A binder at this site had to cover a hydrophobic patch of β-strands while accommodating the acidic loops and long tail around it. The target was a DUF1579 domain-containing protein from Sphingomonadales, and the binder was a nanobody. All structures and binding outcomes here were computed, not measured.

Target sequence: MNDPLDLNGVWYGRYDSRVEPQDNSFIALIEELGGALSGTISEPDGDGGIRRATISGRRTGQALYFVKQYSGLWTHAVQYSGRVDGEGLVVSGTWNLDWLTGGFEMQREKFSEEELEEDFEVEVVEPINLI

Starting nanobody: QVQLVESGGGSVQAGGSLRLSCAASGSTSSLIMMAWFRQAPGKGREGVAVILLIIRYRDAVKGRFTISQDNAKNTLYLQMNSLKPEDTAMYYCAAQSFSTFTPSGTLSERMAYWGQGTQVTVSS

Computed backbone of the complex, before any changes:
């Protein structure tokens, strides 16, 4: 409808890390308004649960930056810098936490209009525990 | 492992309402996506509604059906209003966990767990 590069939506991503065990995937719900980014990230917790973070940042053109702020047991913040591709489908870049750095990539979740239509008036479903 | 059990199906006249329930048990804390599917006789199974941080509906049910979940009860619901004969189908609950999640494939191919189904029949 609007800017094809805006980051509104659900994103599936992965980041690399050489200091943590496996399962560096995440799912993000991102809102963008006037270039300002906000949203939430959900990641697998090693105990079979979900750990959560919020994000805030900005996008200008294809360039974007956001801070991922963990809550709950983890409380640190991770800086992300990246670029969205020209089709608005993939973001790739780097993350930084103090002296640690690595890559990340996330791709837009999409469903065909022939099977489902997105409900644009949806609130984020944020259970304390997903079912 | 996760088990899904649907209930709430039945027969109603066109214009009526039904509420389907899907009780989830087992290792449910890692579930990140839940959905309702349906399959009419002689047709393929099709997605009806899905929750993956946001909710999406098949066009044919938008405005009439509402998906929701109650995490305290580990239960997914499908409220079906203004039912039409073409909604007649076996309805299935499905779910996916973080560990097996993938962004590729059809919605049904992306589900790891399935219930046995509950029949909904809408007469004219």
């Amino acid at each position: 409808m609007n800017d094809p590069l805006d980051l509104n939506g659900v994103w599936y991503g992965r980041y690399d890390s050489r200091v943590e065990p496996q399962d560096n995937s995440f799912i993000a719900l991102i809102e963008e308004l006037g270039g300002a980014l906000s949203g939430t990230i959900s990641e697998p917790d090693g105990d079979g649960g979900i750990r959560r973070a919020t994000i805030s940042g900005r996008r200008t053109g294809q360039a974007l930056y956001f801070v991922k702020q963990y809550s709950g047991l983890w409380t640190h913040a991770v800086q992300y810098s990246g670029r969205v591709d020209g089709e608005g489908l993939v973001v790739s870049g780097t993350w930084n936490l103090d002296w640690l750095t690595g890559g990340f990539e996330m791709q837009r979740e999409k469903f065909s209009e022939e099977e489902l239509e997105e409900d644009f008036e949806v609130e984020v479903v944020e259970p304390i525990n997903l079912i | 492992q996760v088990q899904l059990v649907e209930s709430g199906g039945g027969s109603v006249q066109a214009g009526g309402s039904l509420r389907l329930s899907c009780a989830a048990s087992g290792s449910t804390s890692s579930l990140i996506m839940m959905a309702w599917f349906r399959q009419a006789p002689g047709k393929g199974r099709e997605g009806v509604a899905v929750i993956l941080l946001i909710i999406r509906y098949r066009d044919a049910v938008k405005g009439r059906f509402t998906i929701s979940q109650d995490n305290a009860k580990n239960t997914l619901y499908l409220q079906m209003n203004s039912l039409k004969p073409e909604d007649t189908a076996m309805y299935y609950c499905a779910a996916q966990s973080f560990s097996t999640f993938t962004p590729s494939g059809t919605l049904s191919e992306r589900m790891a767990y399935w219930g046995q189904g509950t029949q909904v029949t809408v007469s004219s």

Numbering runs sequentially along each chain, not by an antibody scheme. Each step changed the reference, meaning the best nanobody so far.

## Step 1

Arginine went in place of Ser29 and glycine in place of Ser30, in CDR1. Ser29 had hydrogen-bonded to the backbone of target Gly48, which Ser30 only grazed. When the pair was modeled, the complex was stabilized, and both changes were kept.

Arg29 formed a salt bridge with target Asp45 and a hydrogen bond to the Asp47 backbone, while Gly30 bonded backbone to backbone with target Gly48. A positive charge beside a flexible residue probably suited this acidic loop.

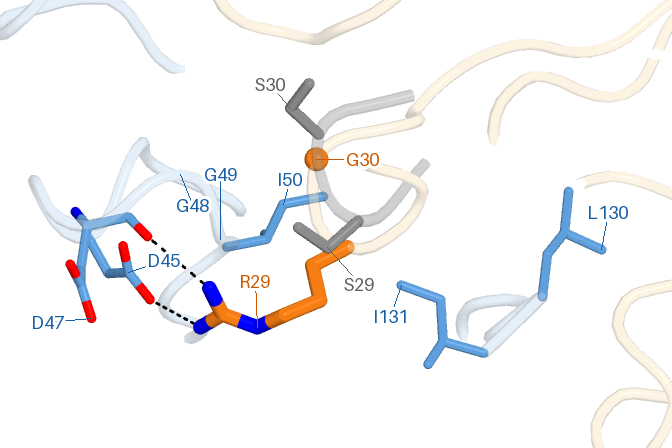
Arginine and glycine (orange) in place of Ser29 and Ser30 (gray), with target Asp45, Asp47 and Gly48 (blue). The close-ups each come from a single predicted structure, whose polar contacts are dashed; the description keeps to bonds found in a majority of the models.

## Step 2

Histidine went in place of Ile54 in CDR2 and serine in place of Phe98 in CDR3. Ile54 had touched target Val10 and Leu29, and Phe98 had covered target Ser25 to Ile27 and Ser42 to Pro44. Due to these changes, the predicted interaction was severely undermined. No reliable binding arrangement emerged, plausibly because two hydrophobic contacts turned polar together.

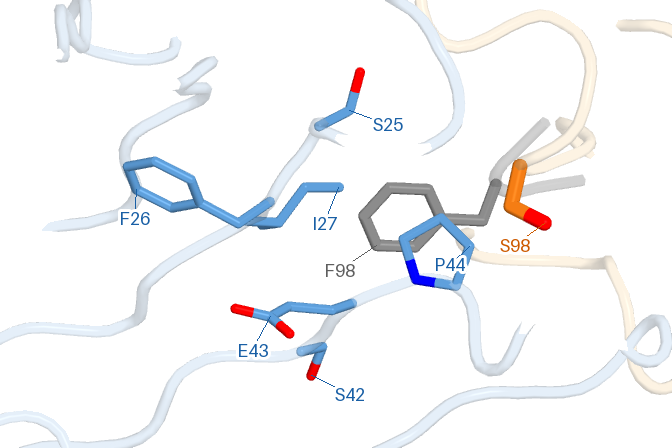
Serine in place of Phe98, overlaid on the earlier pose, with target Ile27 and Pro44.

## Step 3

Serine went in place of Arg29, the partner of target Asp45, and threonine in place of Ile55, a CDR2 residue brushing target Asp119. Predicted binding showed a large loss relative to the reference. The nanobody could not be placed with confidence. Losing the salt bridge may have contributed, although the starting design had managed with Ser29.

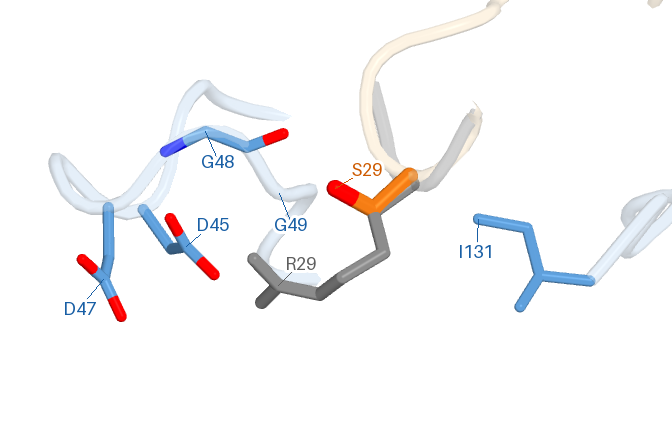
Serine in place of Arg29, overlaid on the earlier pose, with target Asp45 and Asp47.

## Step 4

Isoleucine went in place of Leu31 in CDR1 and histidine in place of Arg56 in CDR2. Leu31 had scarcely reached target Ile50, whereas Arg56 lay against target Phe111, Glu117 and Glu118. Under these changes, predicted affinity went down sharply.

Ile31 met target Ile128, and His56 retained only target Phe111. Histidine, shorter and mostly neutral, was probably a poorer neighbor for the glutamates.

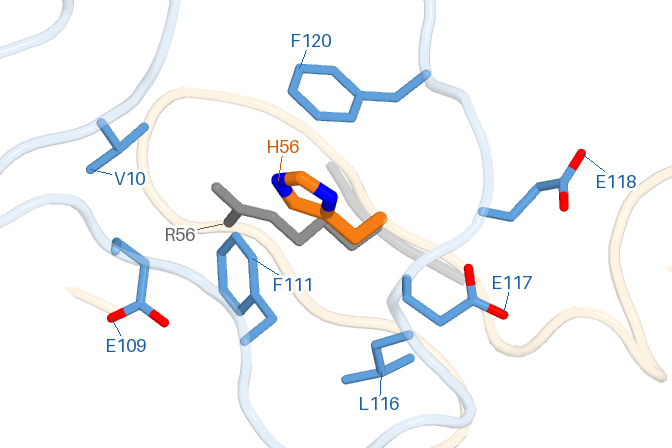
Histidine in place of Arg56, with target Phe111, Glu117 and Glu118.

## Step 5

Glutamate went in place of Leu53 in CDR2 and leucine in place of Phe98. Leu53 had rested on target Ile27 and Leu29, and Phe98 on target Ser25 to Ile27 and Ser42 to Pro44. With the binder so modified, its predicted affinity rose, and this became the reference.

Glu53 kept the old packing and added a salt bridge with target Arg52 and a backbone hydrogen bond with target Val125. Leu98 gave up target Ser25 to Ile27, held Ser42 to Pro44 and reached Ile50. Pairing with a basic residue beside the hydrophobic patch may explain the gain, but neither change was tested alone.

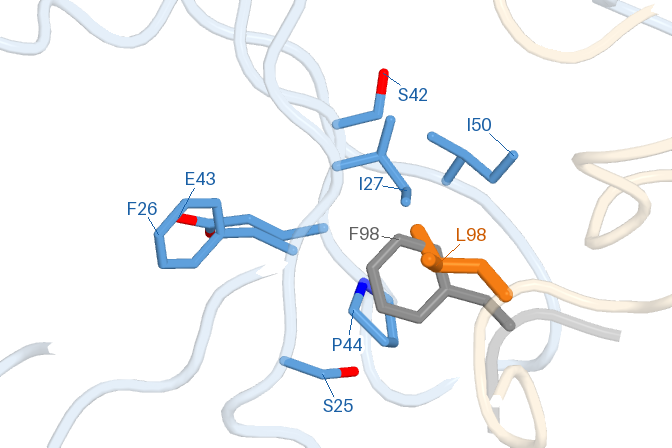
Leucine in place of Phe98, with target Ser42, Pro44 and Ile50.

## Step 6

Lysine went in place of both Gly30, which had bonded to target Gly48, and Ile54, which had touched target Val10, Val122 and Glu123. When the lysines were modeled, the complex was greatly destabilized. Its geometry was left uncertain. Even on an acidic target, added positive charge apparently could not make up for a compact loop contact and hydrophobic packing.

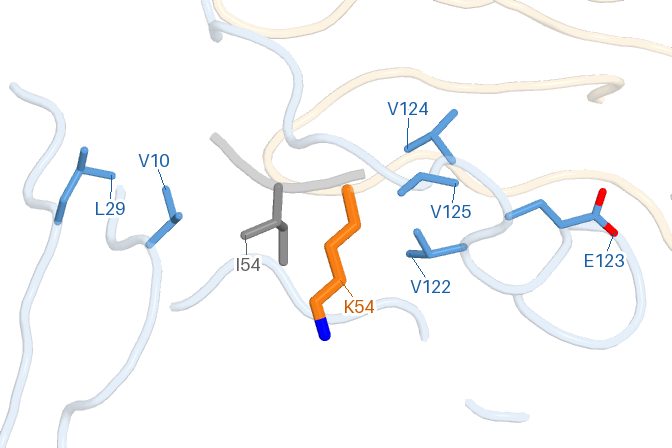
Lysine in place of Ile54, with target Val10, Val122 and Glu123.

## Step 7

In CDR2, serine went in place of Ile51, which had leaned on target Ile128, and phenylalanine in place of Tyr57, which had no consistent partner. Due to this pair, the computed interaction was badly undermined. No dependable pose remained. Serine may have weakened the hold on the target's tail or the nanobody's own core.

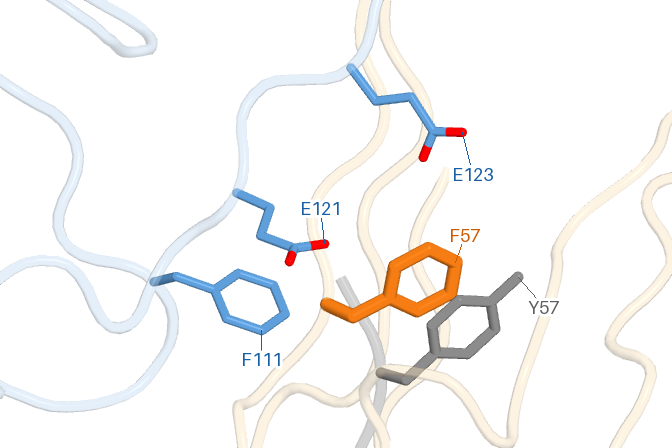
Phenylalanine in place of Tyr57, with target Phe111, Glu121 and Glu123.

## Step 8

Isoleucine went in place of both Glu53 and Arg58 in CDR2. Glu53 had engaged target Ile27, Leu29, Arg52 and Val125, and Arg58 had touched target Glu115. The result for predicted binding was a heavy loss against the reference.

No convincing complex formed. Both changes removed complementary charges, but uncharged Leu53 had been tolerated earlier, so isoleucine's β-branching or the loss of Arg58 probably also mattered.

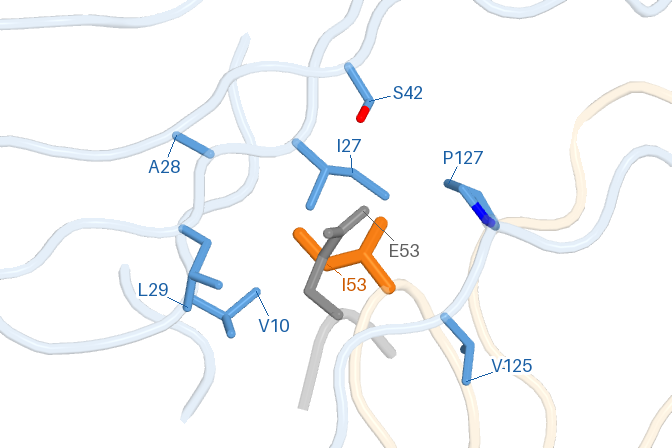
Isoleucine in place of Glu53, with target Ile27, Leu29 and Val125.

## Step 9

In CDR3, lysine went in place of Leu98 and leucine in place of Gly105. Leu98 had covered target Ser42 to Pro44 and Ile50, while Gly105 skimmed target Ser112. Under these changes, expected affinity dropped steeply. The binding mode was unresolved; burying a charge or stiffening CDR3 could have been responsible.

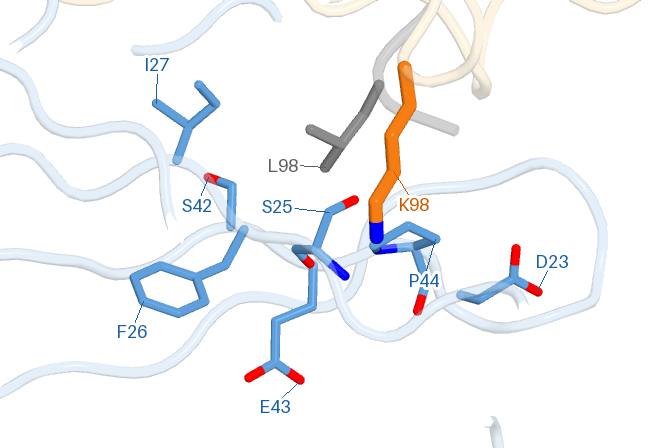
Lysine in place of Leu98, overlaid on the earlier pose, with target Ser42, Glu43 and Pro44.

## Step 10

Leucine went in place of Ile55, which had touched target Val125, and valine in place of Arg56, which had lain against target Phe111 and Phe120. Through these changes, predicted affinity fell, plainly but not drastically.

Leu55 still met target Val125, but Val56 reached only target Phe111. Nearby, Glu53 lost its backbone bond to target Val125 and gained a hydrogen bond to target Ser42, and Ile54 left target Glu123. CDR2 seemed to hold the tail less closely.

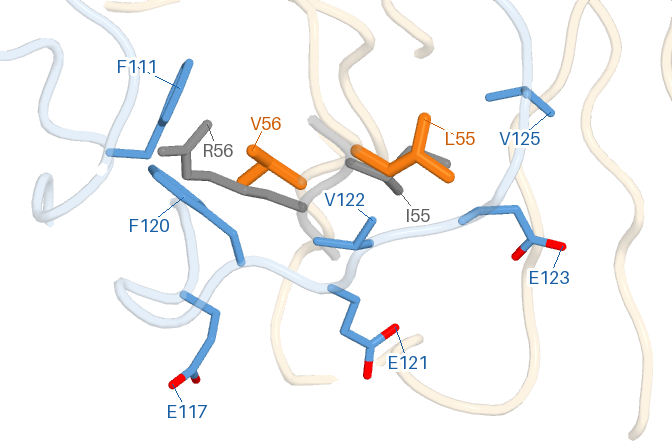
Leucine in place of Ile55 and valine in place of Arg56, with target Phe111, Phe120 and Val125.

## Step 11

Serine in place of Arg29 and threonine in place of Ile55 were tried on the newer reference, where Arg29 still paired with target Asp45 and Ile55 sat against target Val125. When this was modeled, the complex was strongly destabilized. As in step 3, no trustworthy pose appeared, perhaps because a salt bridge and a nonpolar side chain went together.

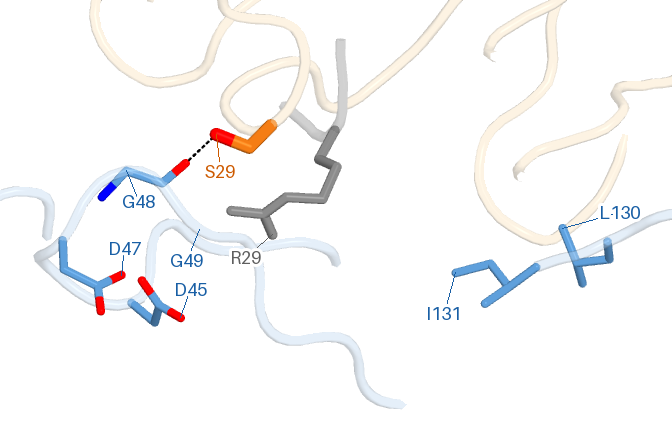
Serine in place of Arg29, with target Asp45, Asp47 and Ile131.

## Step 12

Aspartate went in place of Gly30, the backbone partner of target Gly48, and proline in place of Arg56, the neighbor of target Phe111 and Phe120. Due to these changes, the modeled interaction was deeply undermined. New contacts could not be assigned. Aspartate may have repelled the acidic loop, and proline may have distorted CDR2.

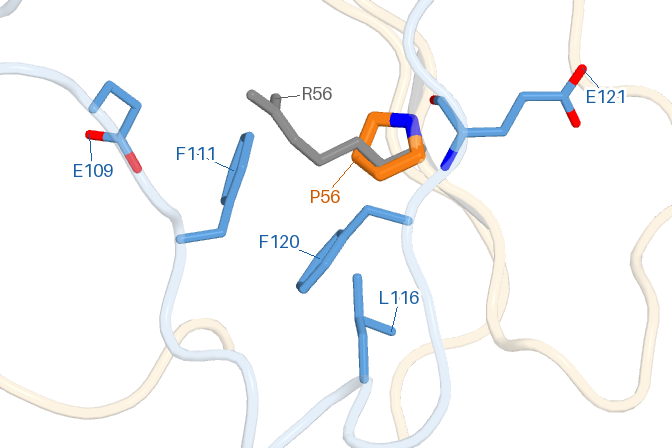
Proline in place of Arg56, overlaid on the earlier pose, with target Phe111 and Phe120.

## Step 13

Serine went in place of Val50, a CDR2 contact of target Phe111, and arginine in place of Ser108, a CDR3 residue without a lasting contact. Computed binding came out far below the reference. The nanobody found no clear position, possibly because target Phe111 lost hydrophobic cover or the arginine crowded its neighbors.

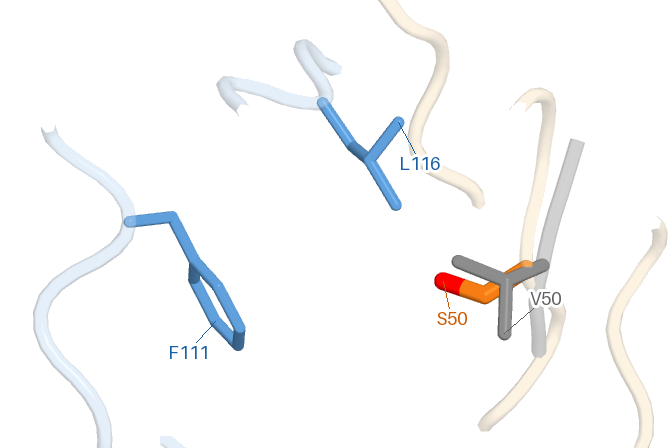
Serine in place of Val50, with target Phe111 and Leu116.

## Step 14

Phenylalanine went in place of Gly30, which had bonded to target Gly48, and aspartate in place of Gly105, which had lightly touched target Ser112. Under these changes, predicted affinity went far down. With no credible pose, crowding at the target's loop and repulsion from its acidic tail remained only guesses.

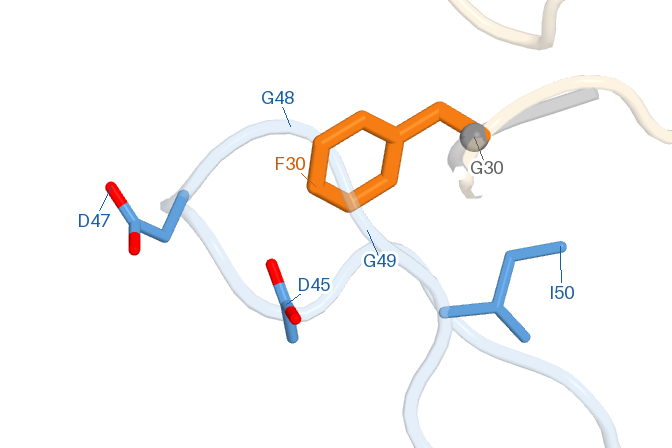
Phenylalanine in place of Gly30, overlaid on the earlier pose, with target Gly48 and Gly49.

## Step 15

Serine went in place of Arg29, which had bonded to target Asp45 and Asp47, and leucine in place of Phe101, a CDR3 residue resting on target Tyr12 and Ile27. So modified, the binder fell sharply in predicted affinity. Its placement was uncertain, and the missing salt bridge, the missing aromatic ring or both may have been the cause.

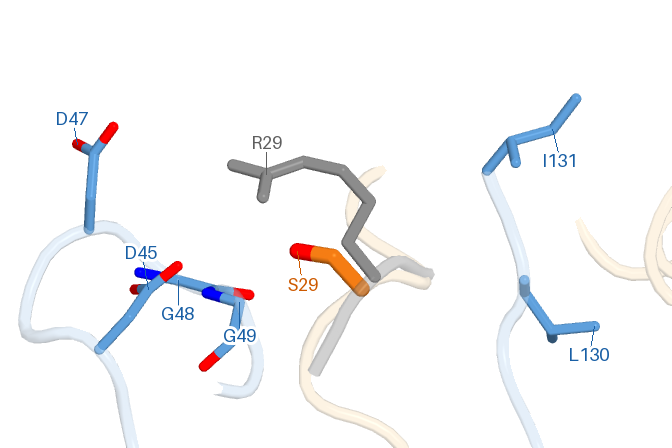
Serine in place of Arg29, overlaid on the earlier pose, with target Asp45, Asp47 and Gly49.

## What the predictions favored

The best design came from step 5. It carried Arg29, Gly30, Glu53 and Leu98, and was predicted to bind far better than the start, with a confidently modeled interface.

Final nanobody: QVQLVESGGGSVQAGGSLRLSCAASGSTRGLIMMAWFRQAPGKGREGVAVILEIIRYRDAVKGRFTISQDNAKNTLYLQMNSLKPEDTAMYYCAAQSLSTFTPSGTLSERMAYWGQGTQVTVSS

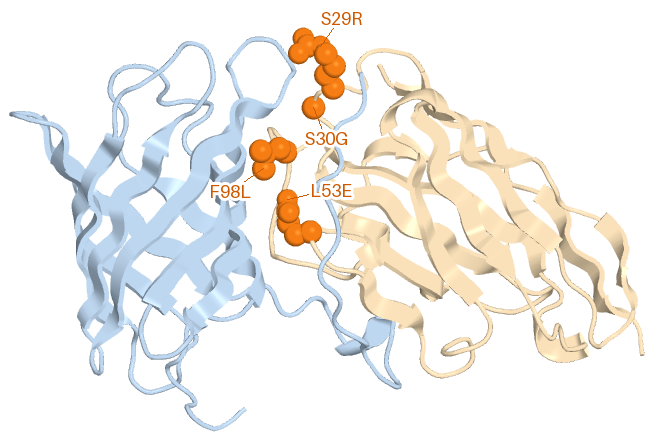
The final complex, with the target pale blue, the binder pale orange and side chains differing from the start as orange spheres.

Because changes came in pairs, preferences at single positions remained inferences. The predictions favored a hydrophobic center: Val50 on target Phe111, Ile54 on target Val10, Leu98 on target Pro44 and Ile50, and Phe101 on target Tyr12 and Ile27, with Ile51 and Ile55 holding the tail.

Around that center, they favored Arg29 facing target Asp45, Glu53 facing target Arg52, a small Gly30 beside target Gly48, and a long Arg56 reaching target Phe111 and Phe120. They disfavored variants that put polar or charged side chains at the binder's hydrophobic positions, added bulk or charge at Gly30 or Gly105, shortened Arg56, or removed the salt bridges of Arg29 or Glu53.